Designing a minibinder against a Sphingobium head-tail connector protein

The target is a head-tail connector protein from Sphingobium sp. JS3065, or possibly one domain of it.

Target sequence: MVALITTAEAKTQLGVLSDDQDATIALDAEMATDIVMGYIKKDAAEQEWTAETVPFRIKAAIILVLRALFFSDEGEPLSDAAKALLHRDRDPAVA

Its site combines a largely helical stretch from D20 to K41 with a helix end and loop from L69 to L78, mixing acidic and nonpolar side chains. A 76-residue minibinder lays two helices against it.

Starting binder: SNDDEEEVEKMLEIIRRKMRKYMEMLREILRNNPPDDEGARRRIRRIRLKIRRLLRWYRRYMRRYRRLLRRRRRQQ

Modelled complex:
Amino acid sequence: MVALITTAEAKTQLGVLSDDQDATIALDAEMATDIVMGYIKKDAAEQEWTAETVPFRIKAAIILVLRALFFSDEGEPLSDAAKALLHRDRDPAVA
Amino acid sequence: SNDDEEEVEKMLEIIRRKMRKYMEMLREILRNNPPDDEGARRRIRRIRLKIRRLLRWYRRYMRRYRRLLRRRRRQQ
Repeated sequence: MVALITTAEAKTQLGVLSDDQDATIALDAEMATDIVMGYIKKDAAEQEWTAETVPFRIKAAIILVLRALFFSDEGEPLSDAAKALLHRDRDPAVA
Repeated sequence: SNDDEEEVEKMLEIIRRKMRKYMEMLREILRNNPPDDEGARRRIRRIRLKIRRLLRWYRRYMRRYRRLLRRRRRQQ
């Protein structure tokens, strides 16, 4: 699956200036996207989402998972904060 | 519930796929660089740490998956 965050955007969110980690960051971004999309049970192609059109709450959750994958360590890759962002996108009705 | 099993199965699939991709990246670095190259050694170390963390997560999710399967069998 293609990442819903570009490598350039990912580097900005991680604070990485050098290019020597680009391949690793790209894989972490793909993994973060896969984790989020798996949780909400949606397919990016079916939704017609790209890195440019993905809803902001989905992007924000991907960024949280990406940071966990890149910096951390001890916790779950999909944090409670990320899940909280995603609960609104799993609730189809807003009256 | 079946949703919990599906979530854990999906996570296991994702982890396995990424471990495979990191392993491939590691092999390429080892193949294409002299063993005393400082830049290559730093990249290898970084990737090895990522693989070790992915393996820890995989073991954790696999244990959770087995527990869910045992619970489902008892309910049958």

Nothing here has been assayed; the structures and all changes in binding come from computation. Each design is made from, and compared with, the best so far, called the template. Substitutions always refer to the binder.

Design 1. Binder K50 packs on target T24 and forms a salt bridge with D28, R56 grazes target D73, and R64 pairs with target E76. What do K50H, R56Q and R64M do together?

Result: The design is predicted to bind far more weakly, and has no reliable pose. Removing three positive charges facing acidic residues is a plausible cause, though their shares cannot be separated.

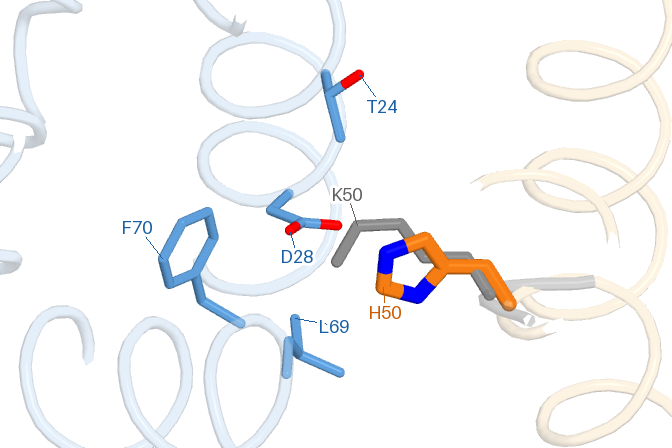
K50H, overlaid on the template's pose near target T24, D28, L69 and F70, with the old side chain gray, the new one orange and target residues blue. Throughout, dashed lines are the polar contacts of just the one model drawn; the text follows the consensus of the predictions, so the two can differ.

Design 2. Binder I14 rests against target M31, D34 and I35. How does I14M fare?

Result: This substitution alone is predicted to weaken binding greatly, leaving the pose uncertain. Methionine is also nonpolar, so the site probably depends on isoleucine's shape.

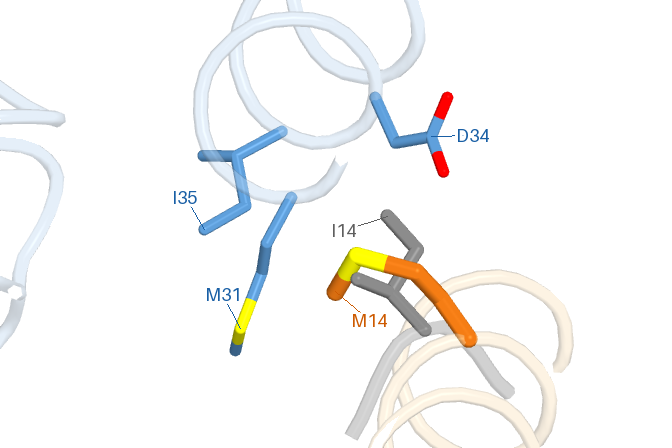
I14M beside target M31, D34 and I35.

Design 3. Binder D3 pairs with target K41, M25 packs on target A23 and L27, and R56 brushes target D73. What follows from D3G, M25F and R56I?

Result: Together they are predicted to be strongly deleterious. F25 adds target T24 to its contacts, but G3 hardly reaches K41 and I56 has no lasting partner. Binder E7 and K10 also leave target Y39 and G38, suggesting that this end of the first helix loosens.

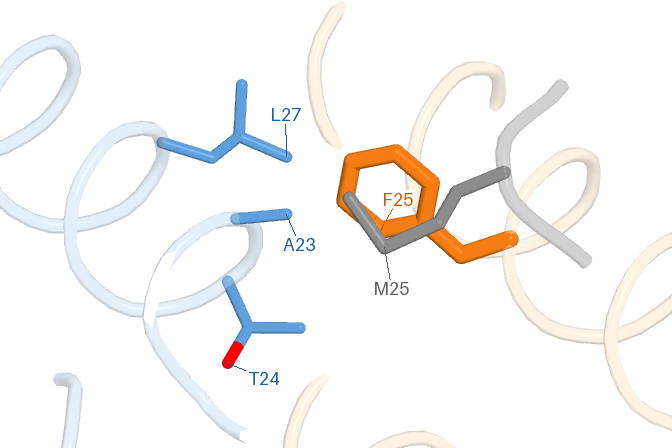
M25F with target A23, T24 and L27.

Design 4. Binder D3 pairs with target K41, I14 touches target M31, D34 and I35, and W57 packs on target L69 and P77 while hydrogen-bonding to the G75 backbone. What about D3P, I14V and W57L?

Result: The trio is predicted to diminish binding sharply. P3 only skims K41, V14 keeps just D34, L57 keeps just P77, and binder Y22 loses target T24. With contacts thinning in several places, no single substitution can be blamed.

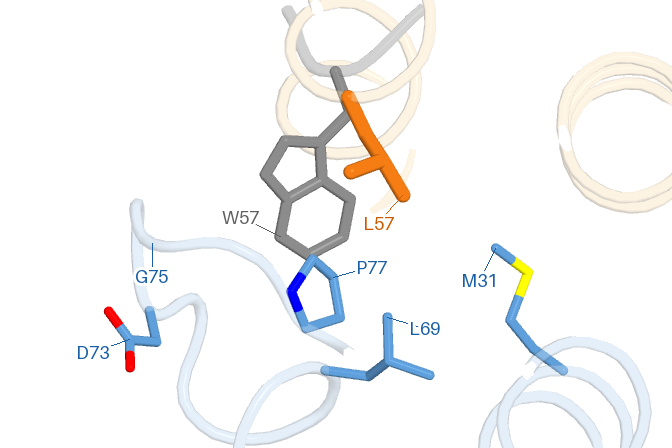
W57L near target M31, L69, D73, G75 and P77.

Design 5. Binder E6 pairs with target K41, I14 sits on target M31, D34 and I35, and K18 packs on target E30 and M31, with salt bridges to E30 and D34. What happens with E6S, I14F and K18H?

Result: Much weaker binding is predicted, with no dependable pose. Lost charge pairs, crowding at position 14, or both could be responsible.

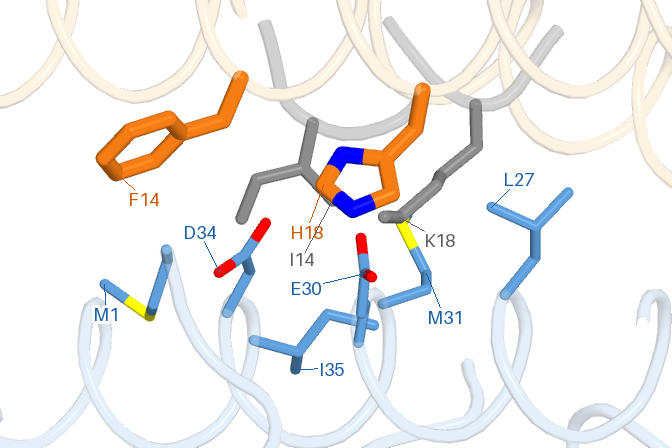
K18H and I14F near target L27, E30, M31, D34 and I35.

Design 6. Binder E7 touches target Y39, R53 packs on target L69, S72 and D73 and hydrogen-bonds to the L69 and S72 backbones, and L54 touches target M31. How do E7I, R53W and L54A compare?

Result: The design is predicted to bind more weakly, in a shifted pose. I7 retains Y39, W53 spreads along the target loop and hydrogen-bonds to the G75 backbone, and A54 loses M31. Binder K10 replaces R17 as target D34's salt-bridge partner. The new contacts apparently fail to repay those lost.

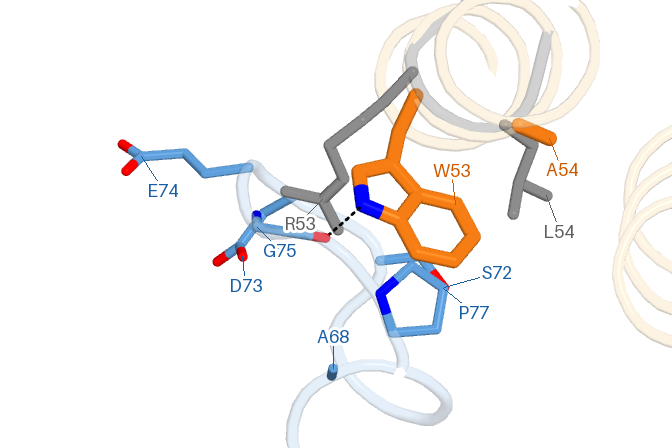
R53W and L54A near target S72, D73, E74, G75 and P77, with the old binder overlaid on the new pose.

Design 7. Binder K50 touches target T24 and pairs with D28. What does K50L do alone?

Result: It is predicted to weaken binding severely, and no trustworthy pose emerges. Leucine cannot balance D28's charge, which suggests that this salt bridge is an anchor.

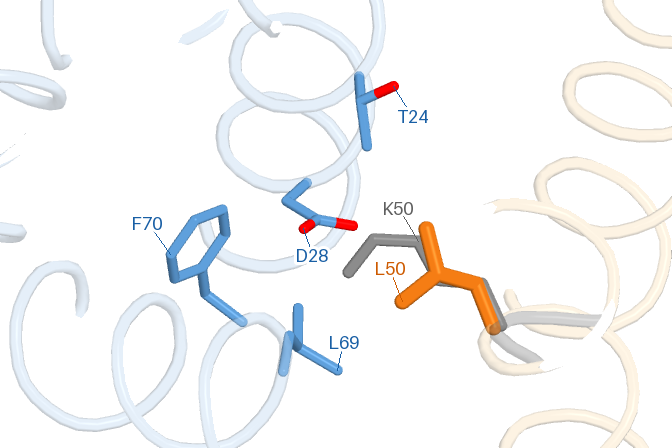
K50L, overlaid on the template's pose near target T24, D28, L69 and F70.

Design 8. Binder E7 touches target Y39, I14 touches target M31, D34 and I35, and Y22 packs on target T24 and L27, hydrogen-bonding to D28 and the T24 backbone. What is the effect of E7W, I14K and Y22L?

Result: The combination is predicted to be highly deleterious, and the binder moves. W7 lies on target G38 and K41 to D43, K14 trades its packing for a D34 salt bridge, and L22 retains only L27. Losing central packing and tyrosine's hydrogen bonds probably outweighs the gains.

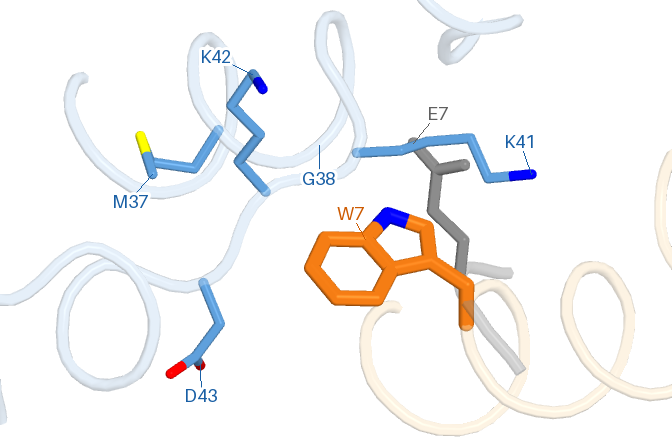
E7W near target G38, K41, K42 and D43, with the old binder overlaid on the new pose.

Design 9. Binder E6 pairs with target K41, E7 touches target Y39, and M11 packs on target I35 and P77. Where do E6R, E7Q and M11L lead?

Result: They are predicted to diminish binding. Q7 keeps Y39, but R6 finds no steady partner and L11 loses P77. Charge reversal beside K41 and leucine's shorter reach may both contribute.

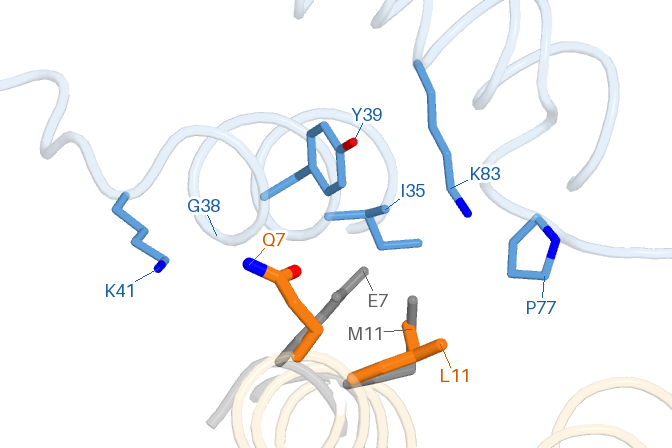
E7Q and M11L near target I35, Y39, K41 and P77.

Design 10. Binder I14 packs on target M31, D34 and I35. What does I14V, one carbon smaller, do alone?

Result: It is predicted to bind far more weakly. V14 touches the same three residues, so the contacts do not explain the drop; a looser fit is one possibility.

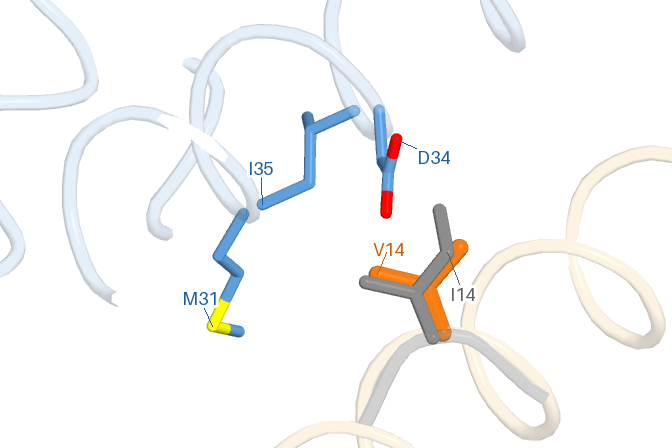
I14V against target M31, D34 and I35.

Design 11. Binder E7 touches target Y39, K10 touches target G38, and R43 grazes target D20. What comes of E7F, K10Y and R43Q?

Result: The set is predicted to strengthen binding, and this design becomes the template. F7 packs on target G38, Y39 and L78. Y10 covers target D34 and G38 and hydrogen-bonds to the D34 backbone, while Q43 hydrogen-bonds to the D20 backbone. Flat rings may suit the surface left open by glycine, though credit belongs to the group.

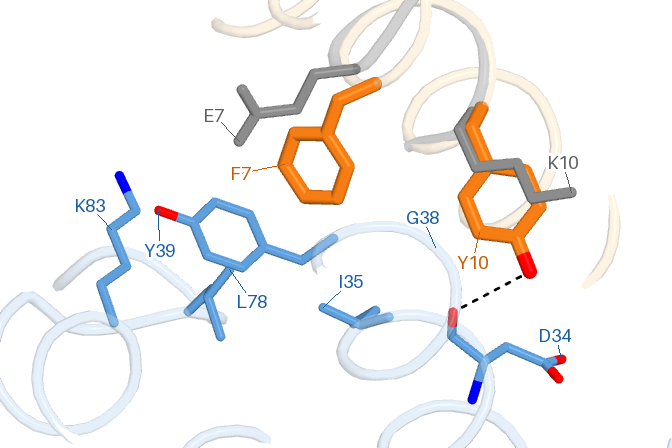
E7F and K10Y near target D34, G38, Y39 and L78.

Design 12. Binder E6, K21 and K50 form salt bridges with target K41, E30 and D28, respectively, and K21 also touches target L27. How do E6A, K21A and K50H fare?

Result: Weaker binding is predicted. A6 loses contact, A21 keeps L27, and H50 rests on target T24. All three salt bridges disappear, the likely cost.

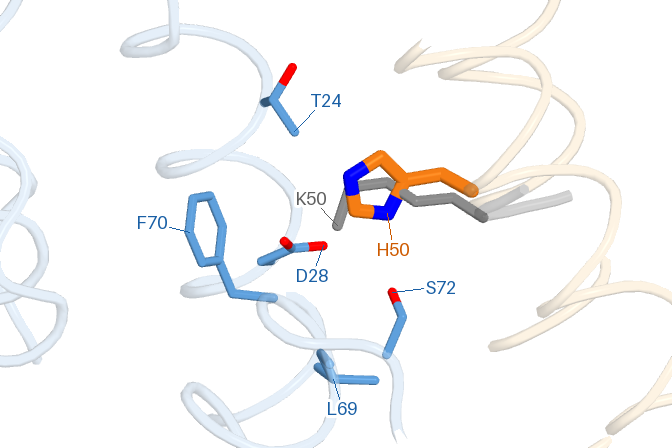
K50H near target T24, D28, L69, F70 and S72.

Design 13. Binder W57 packs on target L69 and P77 and hydrogen-bonds to the G75 backbone. What does W57L do alone?

Result: It is predicted to boost binding and is carried forward. L57 touches only P77, while binder R56 gains a salt bridge with target E74 and Y61 leaves P77. A smaller side chain may let the loop settle differently. Design 4's loss may therefore stem from its other substitutions, especially I14V, although the template differs.

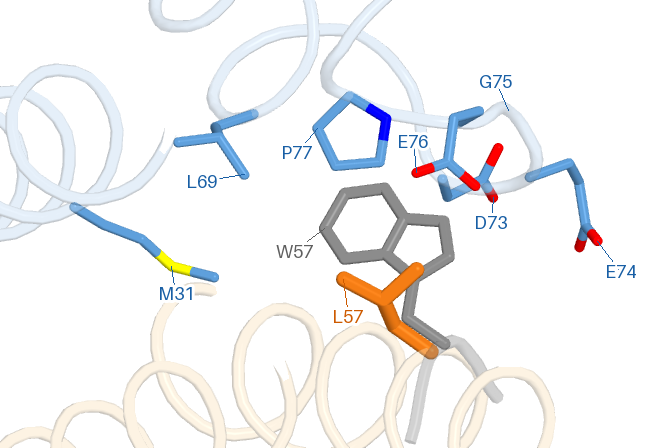
W57L near target L69, E74, G75, E76 and P77.

Design 14. Binder F7 packs on target G38, Y39 and L78, R60 hydrogen-bonds to the target E74 backbone, and Y61 packs on and hydrogen-bonds to target E76. What about F7Y, R60L and Y61D?

Result: These are predicted to be deleterious. Y7 loses L78, L60 has no stable contact, and D61 puts a negative charge beside E76. Repulsion and lost hydrogen bonds probably both matter.

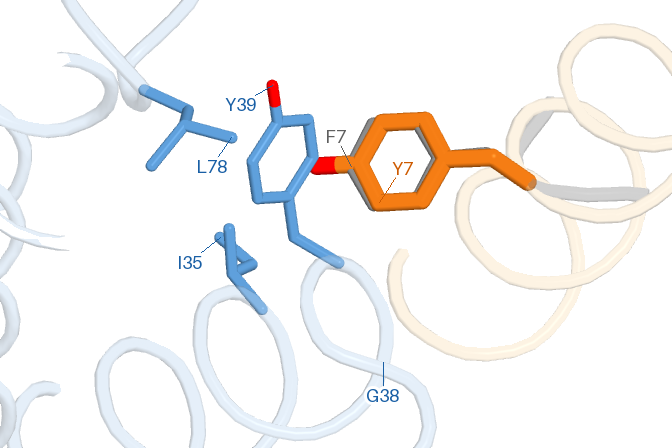
F7Y with target I35, G38, Y39 and L78.

Design 15. Binder K50 still pairs with target D28. How does K50L behave in this template?

Result: It is predicted to weaken binding, though less drastically than in design 7. L50 packs on target T24, and binder R53 gains bonds to target F70 and D73, while R46 and R60 lose contacts. Again, the missing D28 salt bridge seems costly.

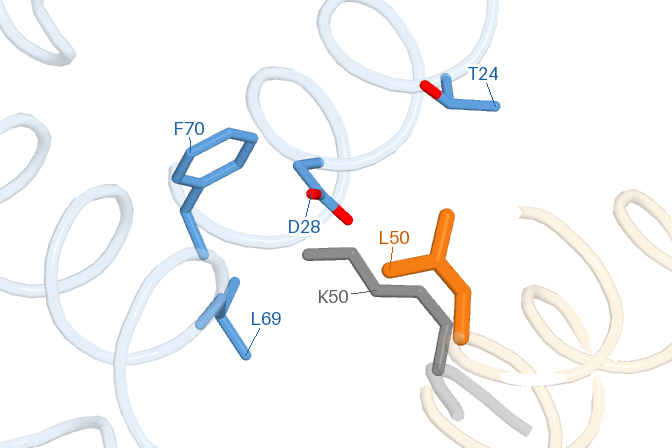
K50L beside target T24, D28, L69 and F70.

Design 16. Binder K18 packs on target E30 and M31 and forms salt bridges with E30 and D34. What does K18Y do?

Result: The design is predicted to bind more tightly and becomes the template. Y18 packs across target L27, E30, M31 and D34 and hydrogen-bonds to D34. Binder R53 gains bonds to target F70 and D73, while I14 loses target I35, and K21 and R56 lose their salt bridges. Broader packing that retains a polar link seems to outweigh the lost charge pairs.

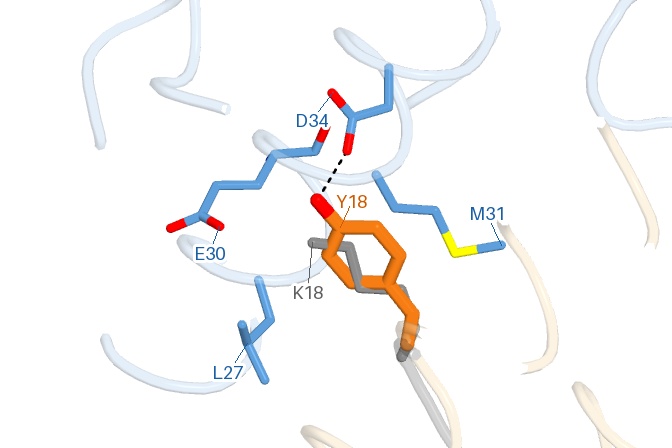
K18Y against target L27, E30, M31 and D34.

Design 16 is the best overall. Carrying E7F, K10Y, K18Y, R43Q and W57L, it is predicted to bind far more tightly than the starting binder, with a confidently modelled interface.

Final binder: SNDDEEFVEYMLEIIRRYMRKYMEMLREILRNNPPDDEGARRQIRRIRLKIRRLLRLYRRYMRRYRRLLRRRRRQQ

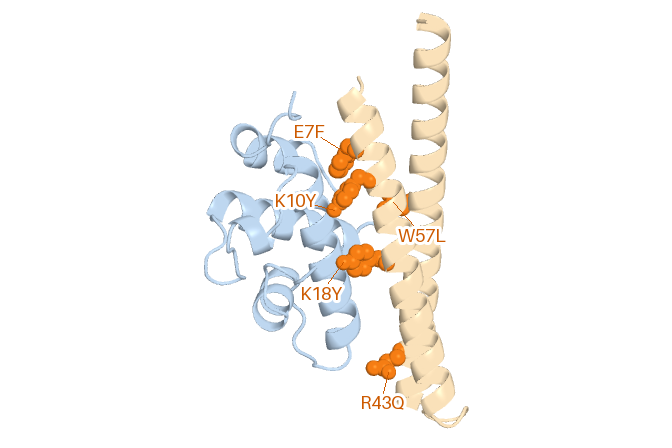
The final complex, with the target pale blue, the binder pale orange and side chains that differ from the start as orange spheres.

The predictions favor a closely fitted isoleucine at binder position 14, against target M31 and D34, and lysine at 50, paired with target D28. They also favor tyrosine at 18, across the target helix, and leucine over tryptophan at 57, beside target P77. Phenylalanine at 7 and tyrosine at 10, near target G38 and Y39, are supported only as a group with glutamine at 43.

Less firmly, since these positions change only in combinations, they favor keeping binder D3 and E6 by target K41, M11 on target I35, Y22 bonded to target T24 and D28, L54 on target M31, and R53, R60 and Y61 along the acidic loop. They argue against reshaping position 14, removing the charge at 50, or placing like charges beside target K41 or E76.